Designing an antibody Fv against an EthD family reductase

The target was an EthD family reductase from Chloroflexota: MHKLSILFESPENEQAFQLGWQKFLGLAEKMPGLRRETVSRVERVLFGKSEGELVLIHELLFDSKEALDAAMQSPEGQAAGTFLQSFTGGRVVLLLAEHMEAGAGDFRKNTLVTSPGASDAAANPGEPATTE

The starting Fv, with its heavy (H:) and light (L:) chains each numbered sequentially, was: VH: QVQLTESGPGLVAPSQSLSITCTVSGFSLTSNEVHWVRQPPGKGLEWLVVIWQDGSADYNSALKSRLSISKDNSKSQVFLKMNSLQTDDTAMYYCARLDYKSYWGQGTTLTVSS VL: DIELTQSPATLSVTPGDSVSLSCRASQSLEKALHWYQQKSHESPRLLIKYATQLESGIPSRFSGSGSGTDFTLSINSVETEDFGMYFCQQNPWGRSTFGGGTKLEIK

Predicted complex (target, then binder):
């Protein structure tokens, strides 16, 4: 799977941000091929933080990089992206990432994963980048 | 200091291929994207392509069949190739960063002429 | 794709005049519209971001207004250094589109 990870910085006006984010949520949910979205409210920054305090993490998940690219290029995606820039004034970090996850039933069933760029012929169920 | 510098052949015959290089300093290609934009003489700006941190690219749909982009992260270089040049490909070619702050190279002129 | 239409194509003025340049988008950009200046034989320079936010180092005689589909760049009391090309730009998700430009020239 592939995802857009949207890391919102602390807004200057909290009420305006909440209204804008609600509108953004509606626009993002119209993007073709969207499979799942997650929202995480940041309660505490424990350490390792830059100047912009992060307050909200919004992730949009798609089946593949191609599906994500098509969604971003769609009219709905362009409207969502334009509005994201507008209501945040650029106070946001936007990431395109490969998404890999495992459930508790999948934990530690194999010995080692191979190094980065290893063949997908390796039968690893949880697909994080591997090391030697 | 963020800097981008274009270099290219200057003059190319029709039907040949363009190869131009953008050399960057003050930032890493593993952390930043680079765009190419061209400007025909006396005309406006035409966005061509972006190359992302992972080496993937998004192309102007009208030109996609003739364009390719690649990079060498260790040399801080981005390479633009355009095939099947015509005289109306005569333009100033810029490399730039557009998505965070606006940084532009000085441009390199390409003339396509017999 | 979003189209940006600039008007007029050319604007001839005398130094000291005040002018307005128009950019119209084919769909709402809200405030996500940016303005660039390009003087003769120079690279483009960002003037205004997010419709109204003046970039650092840009003279206060420049201002931007509008939202949605209609945007205006205004220059109060044009100076001789202001002649050149002006472009509007938008870039959702990092793909860029420029308007056709307005040439500001001396009358």
């Amino acid at each position: 799977m592939h995802k857009l990870s949207i890391l919102f910085e602390s807004p200057e006006n909290e009420q305006a941000f909440q209204l804008g984010w609600q509108k953004f949520l509606g626009l993002a949910e119209k993007m073709p091929g969207l499979r799942r979205e997650t929202v995480s409210r940041v309660e505490r920054v424990l350490f390792g933080k830059s100047e912009g305090e992060l307050v909200l993490i919004h992730e949009l998940l798609f089946d593949s990089k191609e599906a994500l690219d098509a969604a971003m290029q769609s009219p709905e995606g362009q409207a969502a992206g334009t509005f994201l820039q507008s209501f945040t004034g650029g106070r946001v970090v936007l990431l395109l990432a490969e998404h890999m996850e495992a459930g508790a039933g999948d934990f530690r069933k194999n010995t080692l994963v191979t190094s980065p760029g290893a063949s997908d012929a390796a039968a690893n169920p949880g697909e994080p980048a591997t090391t030697e | 200091q963020v800097q981008l510098t274009e270099s290219g052949p200057g003059l190319v015959a029709p039907s040949q291929s363009l190869s131009i290089t953008c050399t960057v300093s003050g930032f890493s290609l593993t952390s930043n994207e680079v765009h190419w934009v061209r400007q025909p003489p006396g005309k406006g700006l035409e966005w061509l392509v972006v190359i992302w941190q992972d080496g993937s690219a998004d192309y102007n749909s009208a030109l996609k069949s003739r364009l390719s982009i690649s990079k060498d992260n260790s040399k801080s270089q981005v390479f633009l190739k355009m095939n099947s040049l015509q005289t109306d490909d005569t333009a100033m070619y810029y490399c730039a960063r557009l998505d965070y702050k606006s940084y532009w190279g000085q441009g390199t002129t390409l003339t396509v002429s017999s | 794709d979003i189209e940006l239409t600039q008007s007029p194509a050319t604007l001839s003025v005398t130094p000291g005049d005040s002018v307005s340049l128009s950019c119209r988008a084919s769909q709402s950009l809200e405030k996500a519209l940016h303005w660039y200046q390009q003087k003769s034989h120079e690279s483009p320079r960002l003037l205004i971001k997010y419709a109204t936010q003046l970039e650092s180092g840009i003279p206060s005689r420049f201002s931007g207004s509008g939202s949605g589909t209609d945007f205006t760049l205004s220059i109060n009391s044009v100076e001789t250094e202001d002649f050149g090309m002006y472009f509007c730009q938008q870039n959702p998700w990092g793909r860029s589109t420029f308007g056709g430009g307005t040439k500001l020239e001396i009358k």

Nothing here was measured in an experiment; all structures and effects on binding were predicted by computation.

1. The first candidate had arginine in place of H:Tyr100, a CDR-H3 residue with no stable target contact. Predicted binding was improved, and this became the running best. The arginine formed salt bridges with target Glu9 and Glu51 and a hydrogen bond to the backbone of target Val92. Its long, positive side chain probably suited this acidic patch.

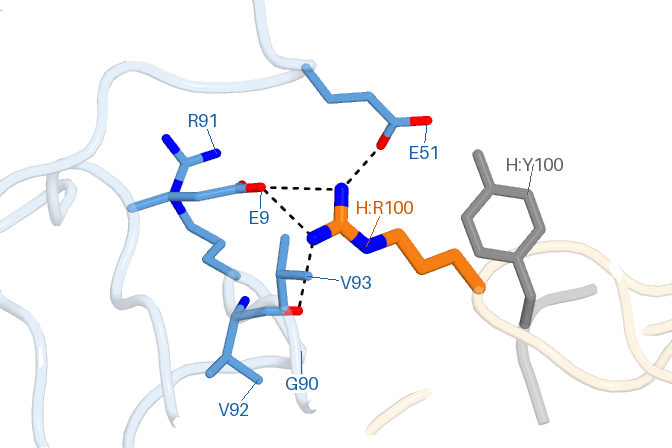
Arginine (orange) in place of H:Tyr100 (gray), with target residues including Glu9, Glu51 and Val92 in blue. Each close-up shows one of several predicted models, with close polar atoms joined by dashes; the text counts only contacts that most of the models share.

2. Next came proline in place of H:Arg100, the partner of those two glutamates. Predicted affinity decreased, so arginine stayed. Proline made no lasting contact, presumably because it has neither the reach nor the charge.

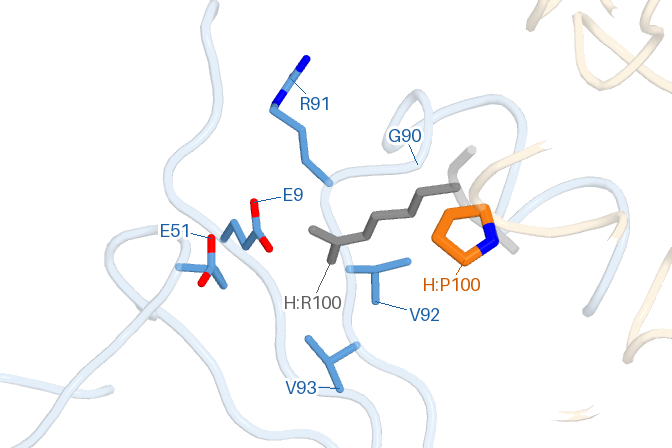
Proline in place of H:Arg100, with target Glu9, Glu51 and Val92.

3. In CDR-L3, isoleucine was tried in place of L:Trp93, which lay against target Leu4, Met31, Met72, Gly77, Ala80, Gly81, Leu84 and Leu94 and hydrogen-bonded to the Gly77 backbone. The replacement was predicted to be strongly deleterious and was dropped. No reliable bound arrangement emerged, suggesting that the complex depended on the broad indole ring filling this largely nonpolar pocket.

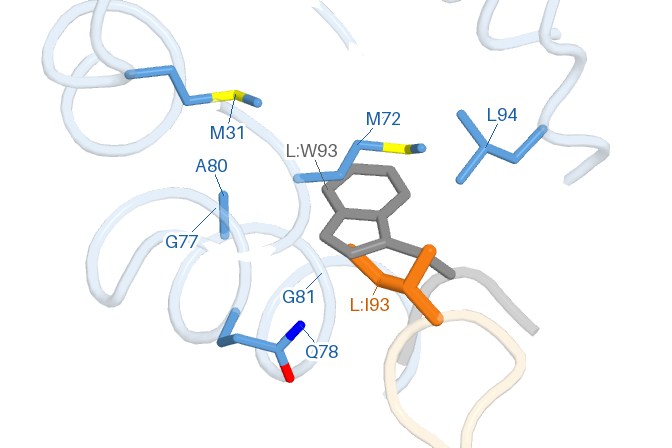
Isoleucine in place of L:Trp93, with target Met31, Met72, Gly77, Gly81 and Leu94.

4. This candidate combined lysine in place of H:Asp99, tyrosine in place of H:Arg100 and serine in place of L:Ala32. The aspartate had no steady partner, the arginine held the acidic patch, and the CDR-L1 alanine touched target Thr82 and Ser86. It was a poorer predicted binder and was set aside. The serine hydrogen-bonded to target Gln85 and the backbones of Thr82 and Ser86, but neither new heavy-chain residue engaged the target. Losing the arginine's salt bridges was the likely cost, as the first candidate suggested.

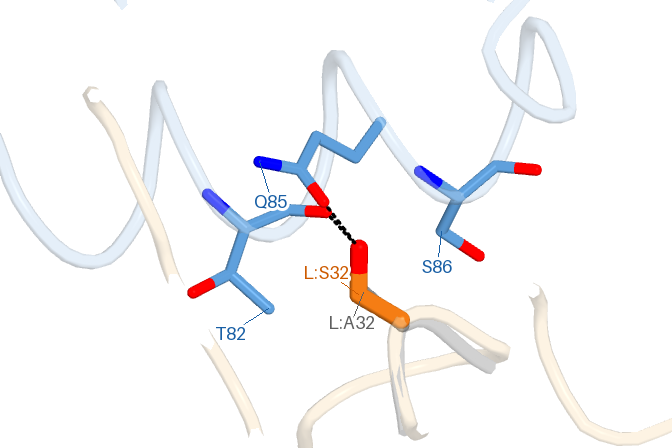
Serine in place of L:Ala32, with target Thr82, Gln85 and Ser86.

5. Tyrosine was put in place of L:Lys31, a CDR-L1 residue whose backbone hydrogen-bonded to target Ser86. Predicted binding was essentially unchanged, and lysine was kept. Tyrosine made the same bond, which, coming from the main chain, probably depended little on the side chain.

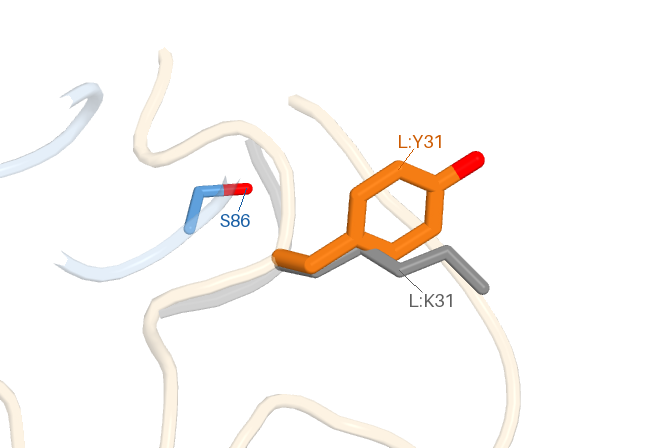
Tyrosine in place of L:Lys31, with target Ser86.

6. Three replacements came together: serine in place of H:Asp54 in CDR-H2, valine in place of L:Ala32 and phenylalanine in place of L:Pro92 in CDR-L3. The aspartate had a salt bridge with target Lys65, the alanine touched target Thr82 and Ser86, and the proline rested on target Gly81 and Thr82. The set was predicted to be neutral and was not adopted. The binder shifted, with valine adding target Gln85 and phenylalanine meeting target Gln78, while the salt bridges to target Lys65 and Lys23 disappeared. Gains and losses may have cancelled.

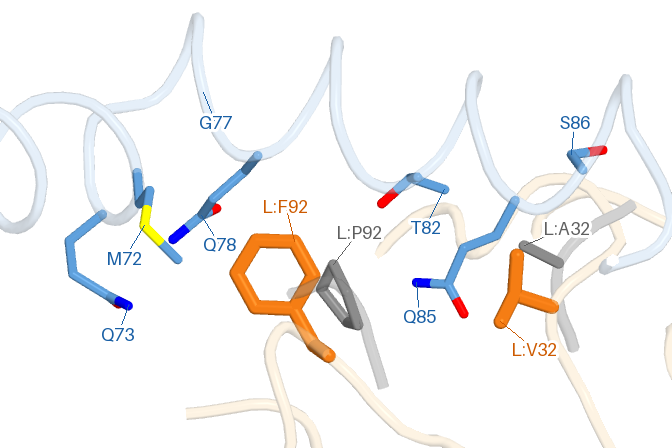
Phenylalanine in place of L:Pro92 and valine in place of L:Ala32, with target Gln78, Thr82, Gln85 and Ser86.

7. In CDR-L2, tryptophan went in place of L:Tyr50, which touched target Gln85, Gly89 and Gly90 and hydrogen-bonded to the Gly90 backbone. Predicted binding was reduced, so tyrosine remained. Tryptophan still met both glycines but lost Gln85 and the hydrogen bond. The bulkier ring may have fitted poorly beside this loop.

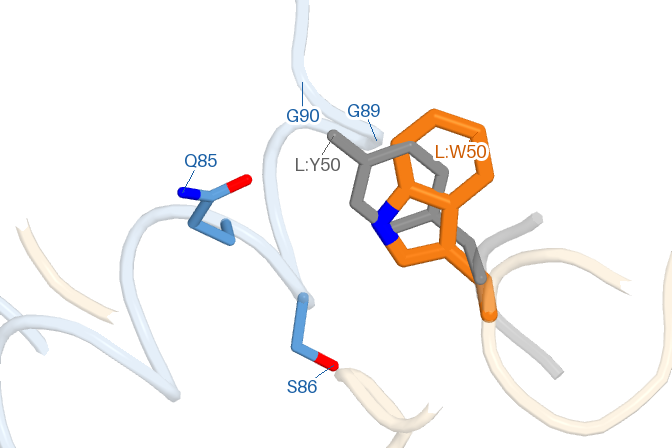
Tryptophan in place of L:Tyr50, with target Gln85, Gly89 and Gly90.

8. In CDR-L1, tryptophan went in place of L:Glu30, which formed a salt bridge with target Lys23 and touched target Phe83 and Ser86. Predicted affinity increased, giving a new running best. The ring spread across target Lys23, Leu27, Ala79, Thr82 and Phe83. Covering this partly hydrophobic helical surface apparently outweighed the lost charge pair.

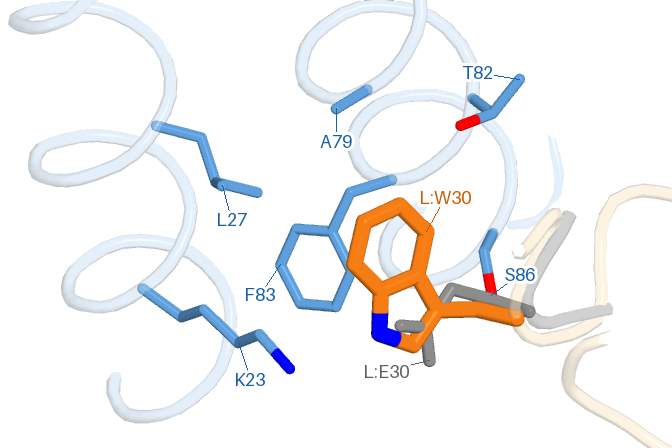
Tryptophan in place of L:Glu30, with target Lys23, Leu27, Ala79, Thr82 and Phe83.

9. Leucine was tested in place of L:Trp93, still seated in the pocket around target Met72 and Leu94. This was a far poorer predicted binder and was discarded. Leucine reached only target Met72 and Gly81, and L:Ala32, L:Asn91 and L:Pro92 also lost contacts. Hydrophobic character alone seemed insufficient without the indole's size and hydrogen bond donor.

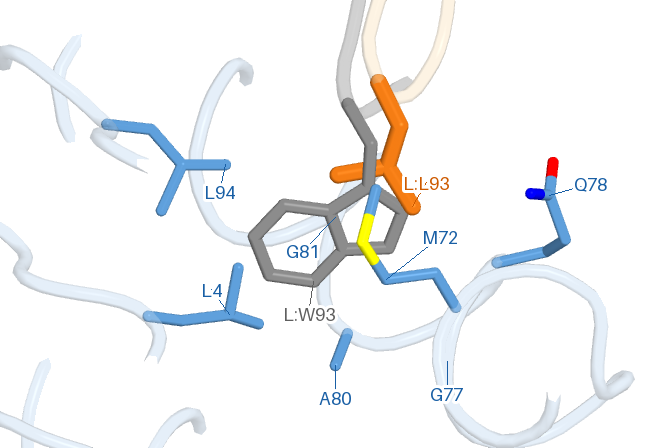
Leucine in place of L:Trp93, with target Leu4, Met72, Gly77, Gly81 and Leu94.

10. The next candidate carried serine in place of L:Pro92, which sat on target Gly81 and Thr82. Predicted affinity held about level, and proline stayed. Serine only grazed the target helix, and several nearby contacts lapsed. A new hydrogen bond from L:Tyr50 to target Gln85 may have compensated.

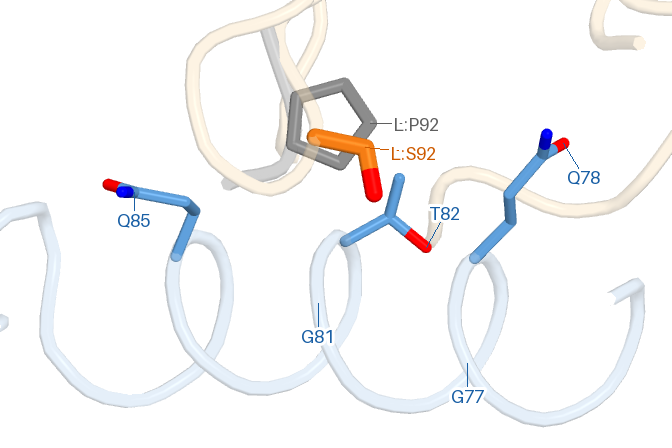
Serine in place of L:Pro92, with target Gly77, Gln78, Gly81 and Thr82.

11. Valine was then tried in place of L:Pro92, against the same target Gly81 and Thr82. The replacement was predicted to be beneficial and joined the running best. Valine touched the same residues, while L:Trp93 gained a hydrogen bond to the target Met72 backbone and lost touch with target Met31. Other contacts also came and went, leaving no clear explanation for the gain.

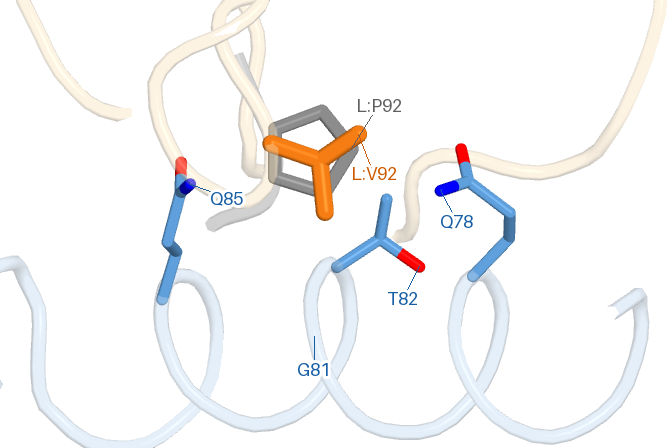
Valine in place of L:Pro92, with target Gln78, Gly81, Thr82 and Gln85.

12. Histidine stood in place of L:Tyr50, which now lay against target Gln85, Gly89 and Gly90 without its backbone hydrogen bond. Predicted binding was about the same, so tyrosine was retained. Histidine hydrogen-bonded to Gln85 and the Gly89 backbone, and L:His34 also bonded to Gln85. Unlike tryptophan, this smaller polar ring preserved contact with the glutamine, which may explain why it was tolerated.

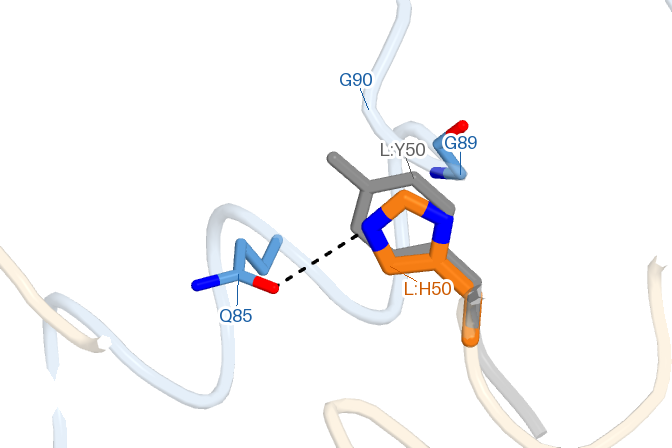
Histidine in place of L:Tyr50, with target Gln85, Gly89 and Gly90.

13. Glycine was put in place of L:Asn91, a CDR-L3 residue that by now only brushed target Gln85. This was predicted to be neutral and was not carried forward. Glycine was equally peripheral, suggesting that the asparagine side chain contributed little at this stage.

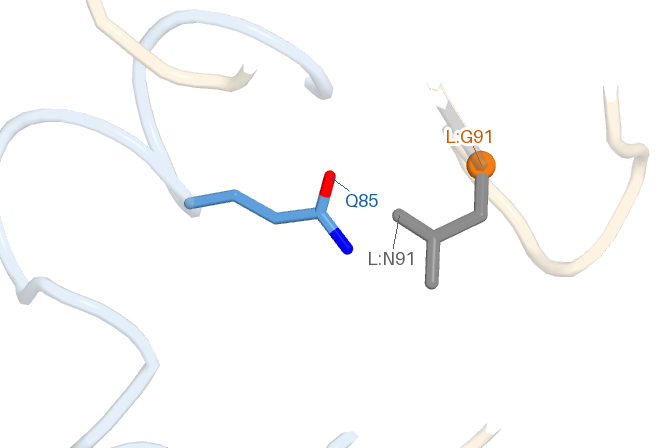
Glycine in place of L:Asn91, with target Gln85.

14. CDR-L1 received glutamate in place of L:Ser28, threonine in place of L:Lys31 and aspartate in place of L:Ala32. The serine skimmed target Thr82, the lysine touched and hydrogen-bonded to target Ser86, and the alanine lay on target Thr82 and Gln85. Predicted binding was improved, and all three entered the running best. Glutamate remained marginal, threonine kept the backbone bond, and aspartate retained alanine's packing while adding a backbone hydrogen bond to Ser86. L:Tyr50 also gained a bond to Gln85. The added hydrogen bonding may have helped, but no single replacement could be credited.

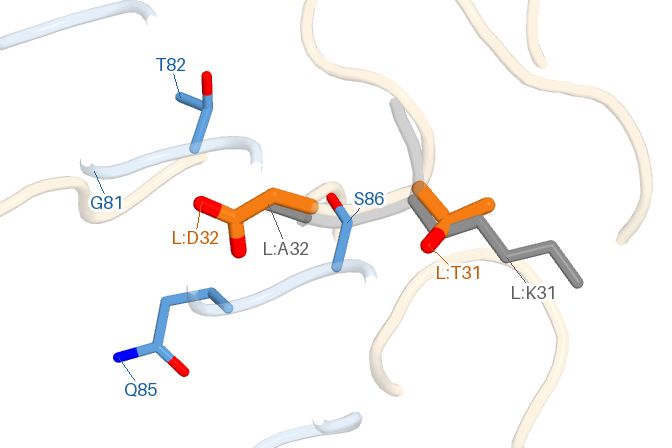
Aspartate in place of L:Ala32 and threonine in place of L:Lys31, with target Thr82, Gln85 and Ser86.

15. Lysine followed in place of L:Asp32, which contacted target Thr82, Gln85 and Ser86. Predicted affinity decreased sharply, and aspartate stayed. Lysine touched the same residues but lacked the backbone hydrogen bond, while L:Trp30 lost target Leu27 and L:Val92 traded target Thr82 for Gln78. A long, positive side chain probably disturbed the close fit against the helix.

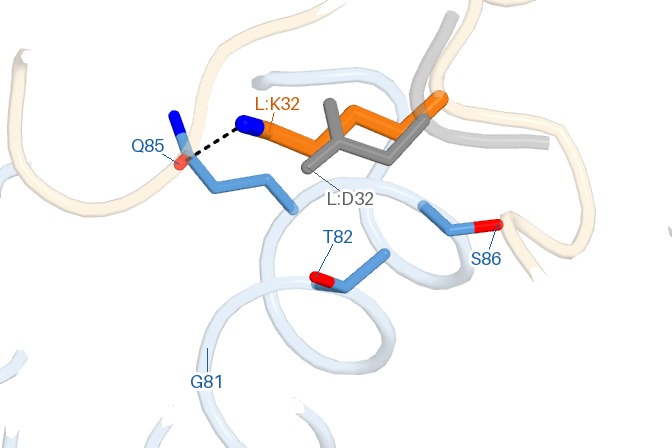
Lysine in place of L:Asp32, with target Thr82, Gln85 and Ser86.

16. Tyrosine was tried in place of L:Trp93, which then touched target Leu4, Met72, Gly81 and Leu94 and hydrogen-bonded to the Met72 and Gly77 backbones. Predicted binding was reduced, so tryptophan was kept. Tyrosine occupied the pocket and bonded to the Gly77 and Gly81 backbones but missed Leu4, and L:Leu29 and L:Trp30 lost some packing. A smaller aromatic ring with a donor group appeared to be only a partial substitute.

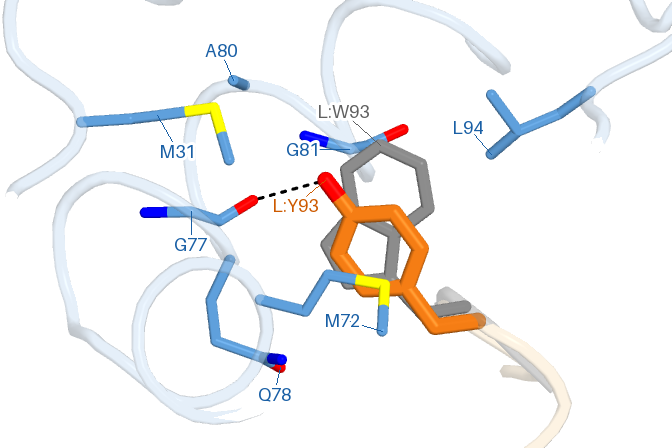
Tyrosine in place of L:Trp93, with target Met72, Gly77, Gly81 and Leu94.

The overall best was candidate 14, a far better predicted binder than the starting Fv, with a confidently modelled interface. It carried H:Arg100, L:Glu28, L:Trp30, L:Thr31, L:Asp32 and L:Val92.

Its sequence was: VH: QVQLTESGPGLVAPSQSLSITCTVSGFSLTSNEVHWVRQPPGKGLEWLVVIWQDGSADYNSALKSRLSISKDNSKSQVFLKMNSLQTDDTAMYYCARLDRKSYWGQGTTLTVSS VL: DIELTQSPATLSVTPGDSVSLSCRASQELWTDLHWYQQKSHESPRLLIKYATQLESGIPSRFSGSGSGTDFTLSINSVETEDFGMYFCQQNVWGRSTFGGGTKLEIK

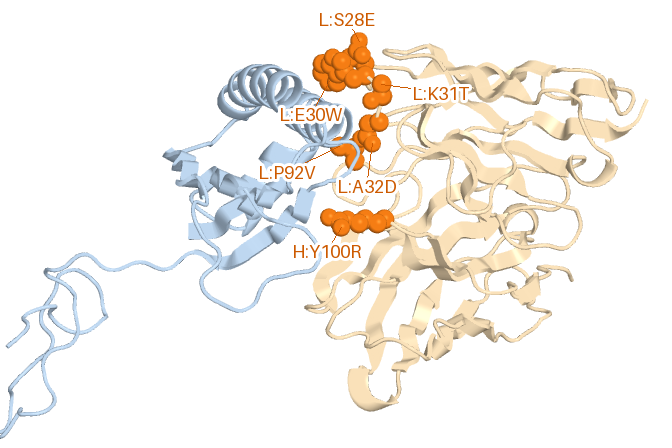
The final complex, with the target in pale blue, the binder in pale orange and side chains that differ from the start as orange spheres.

For this target, the predictions favored an interface carried mainly by the light chain, with tryptophan at L:93 in the pocket by target Met72 and Leu94, and another at L:30 over target Leu27 and Phe83. From the heavy chain, they favored arginine at H:100, facing the acidic patch at target Glu9. Along the target helix from Gly81 to Ser86, they preferred valine at L:92, a short side chain such as aspartate at L:32, and tyrosine or histidine at L:50. Positions L:31 and L:91 tolerated the replacements tried. The choices to avoid, according to the predictions, were a smaller residue at L:93, especially an aliphatic one, lysine at L:32, tryptophan at L:50 and loss of the arginine at H:100.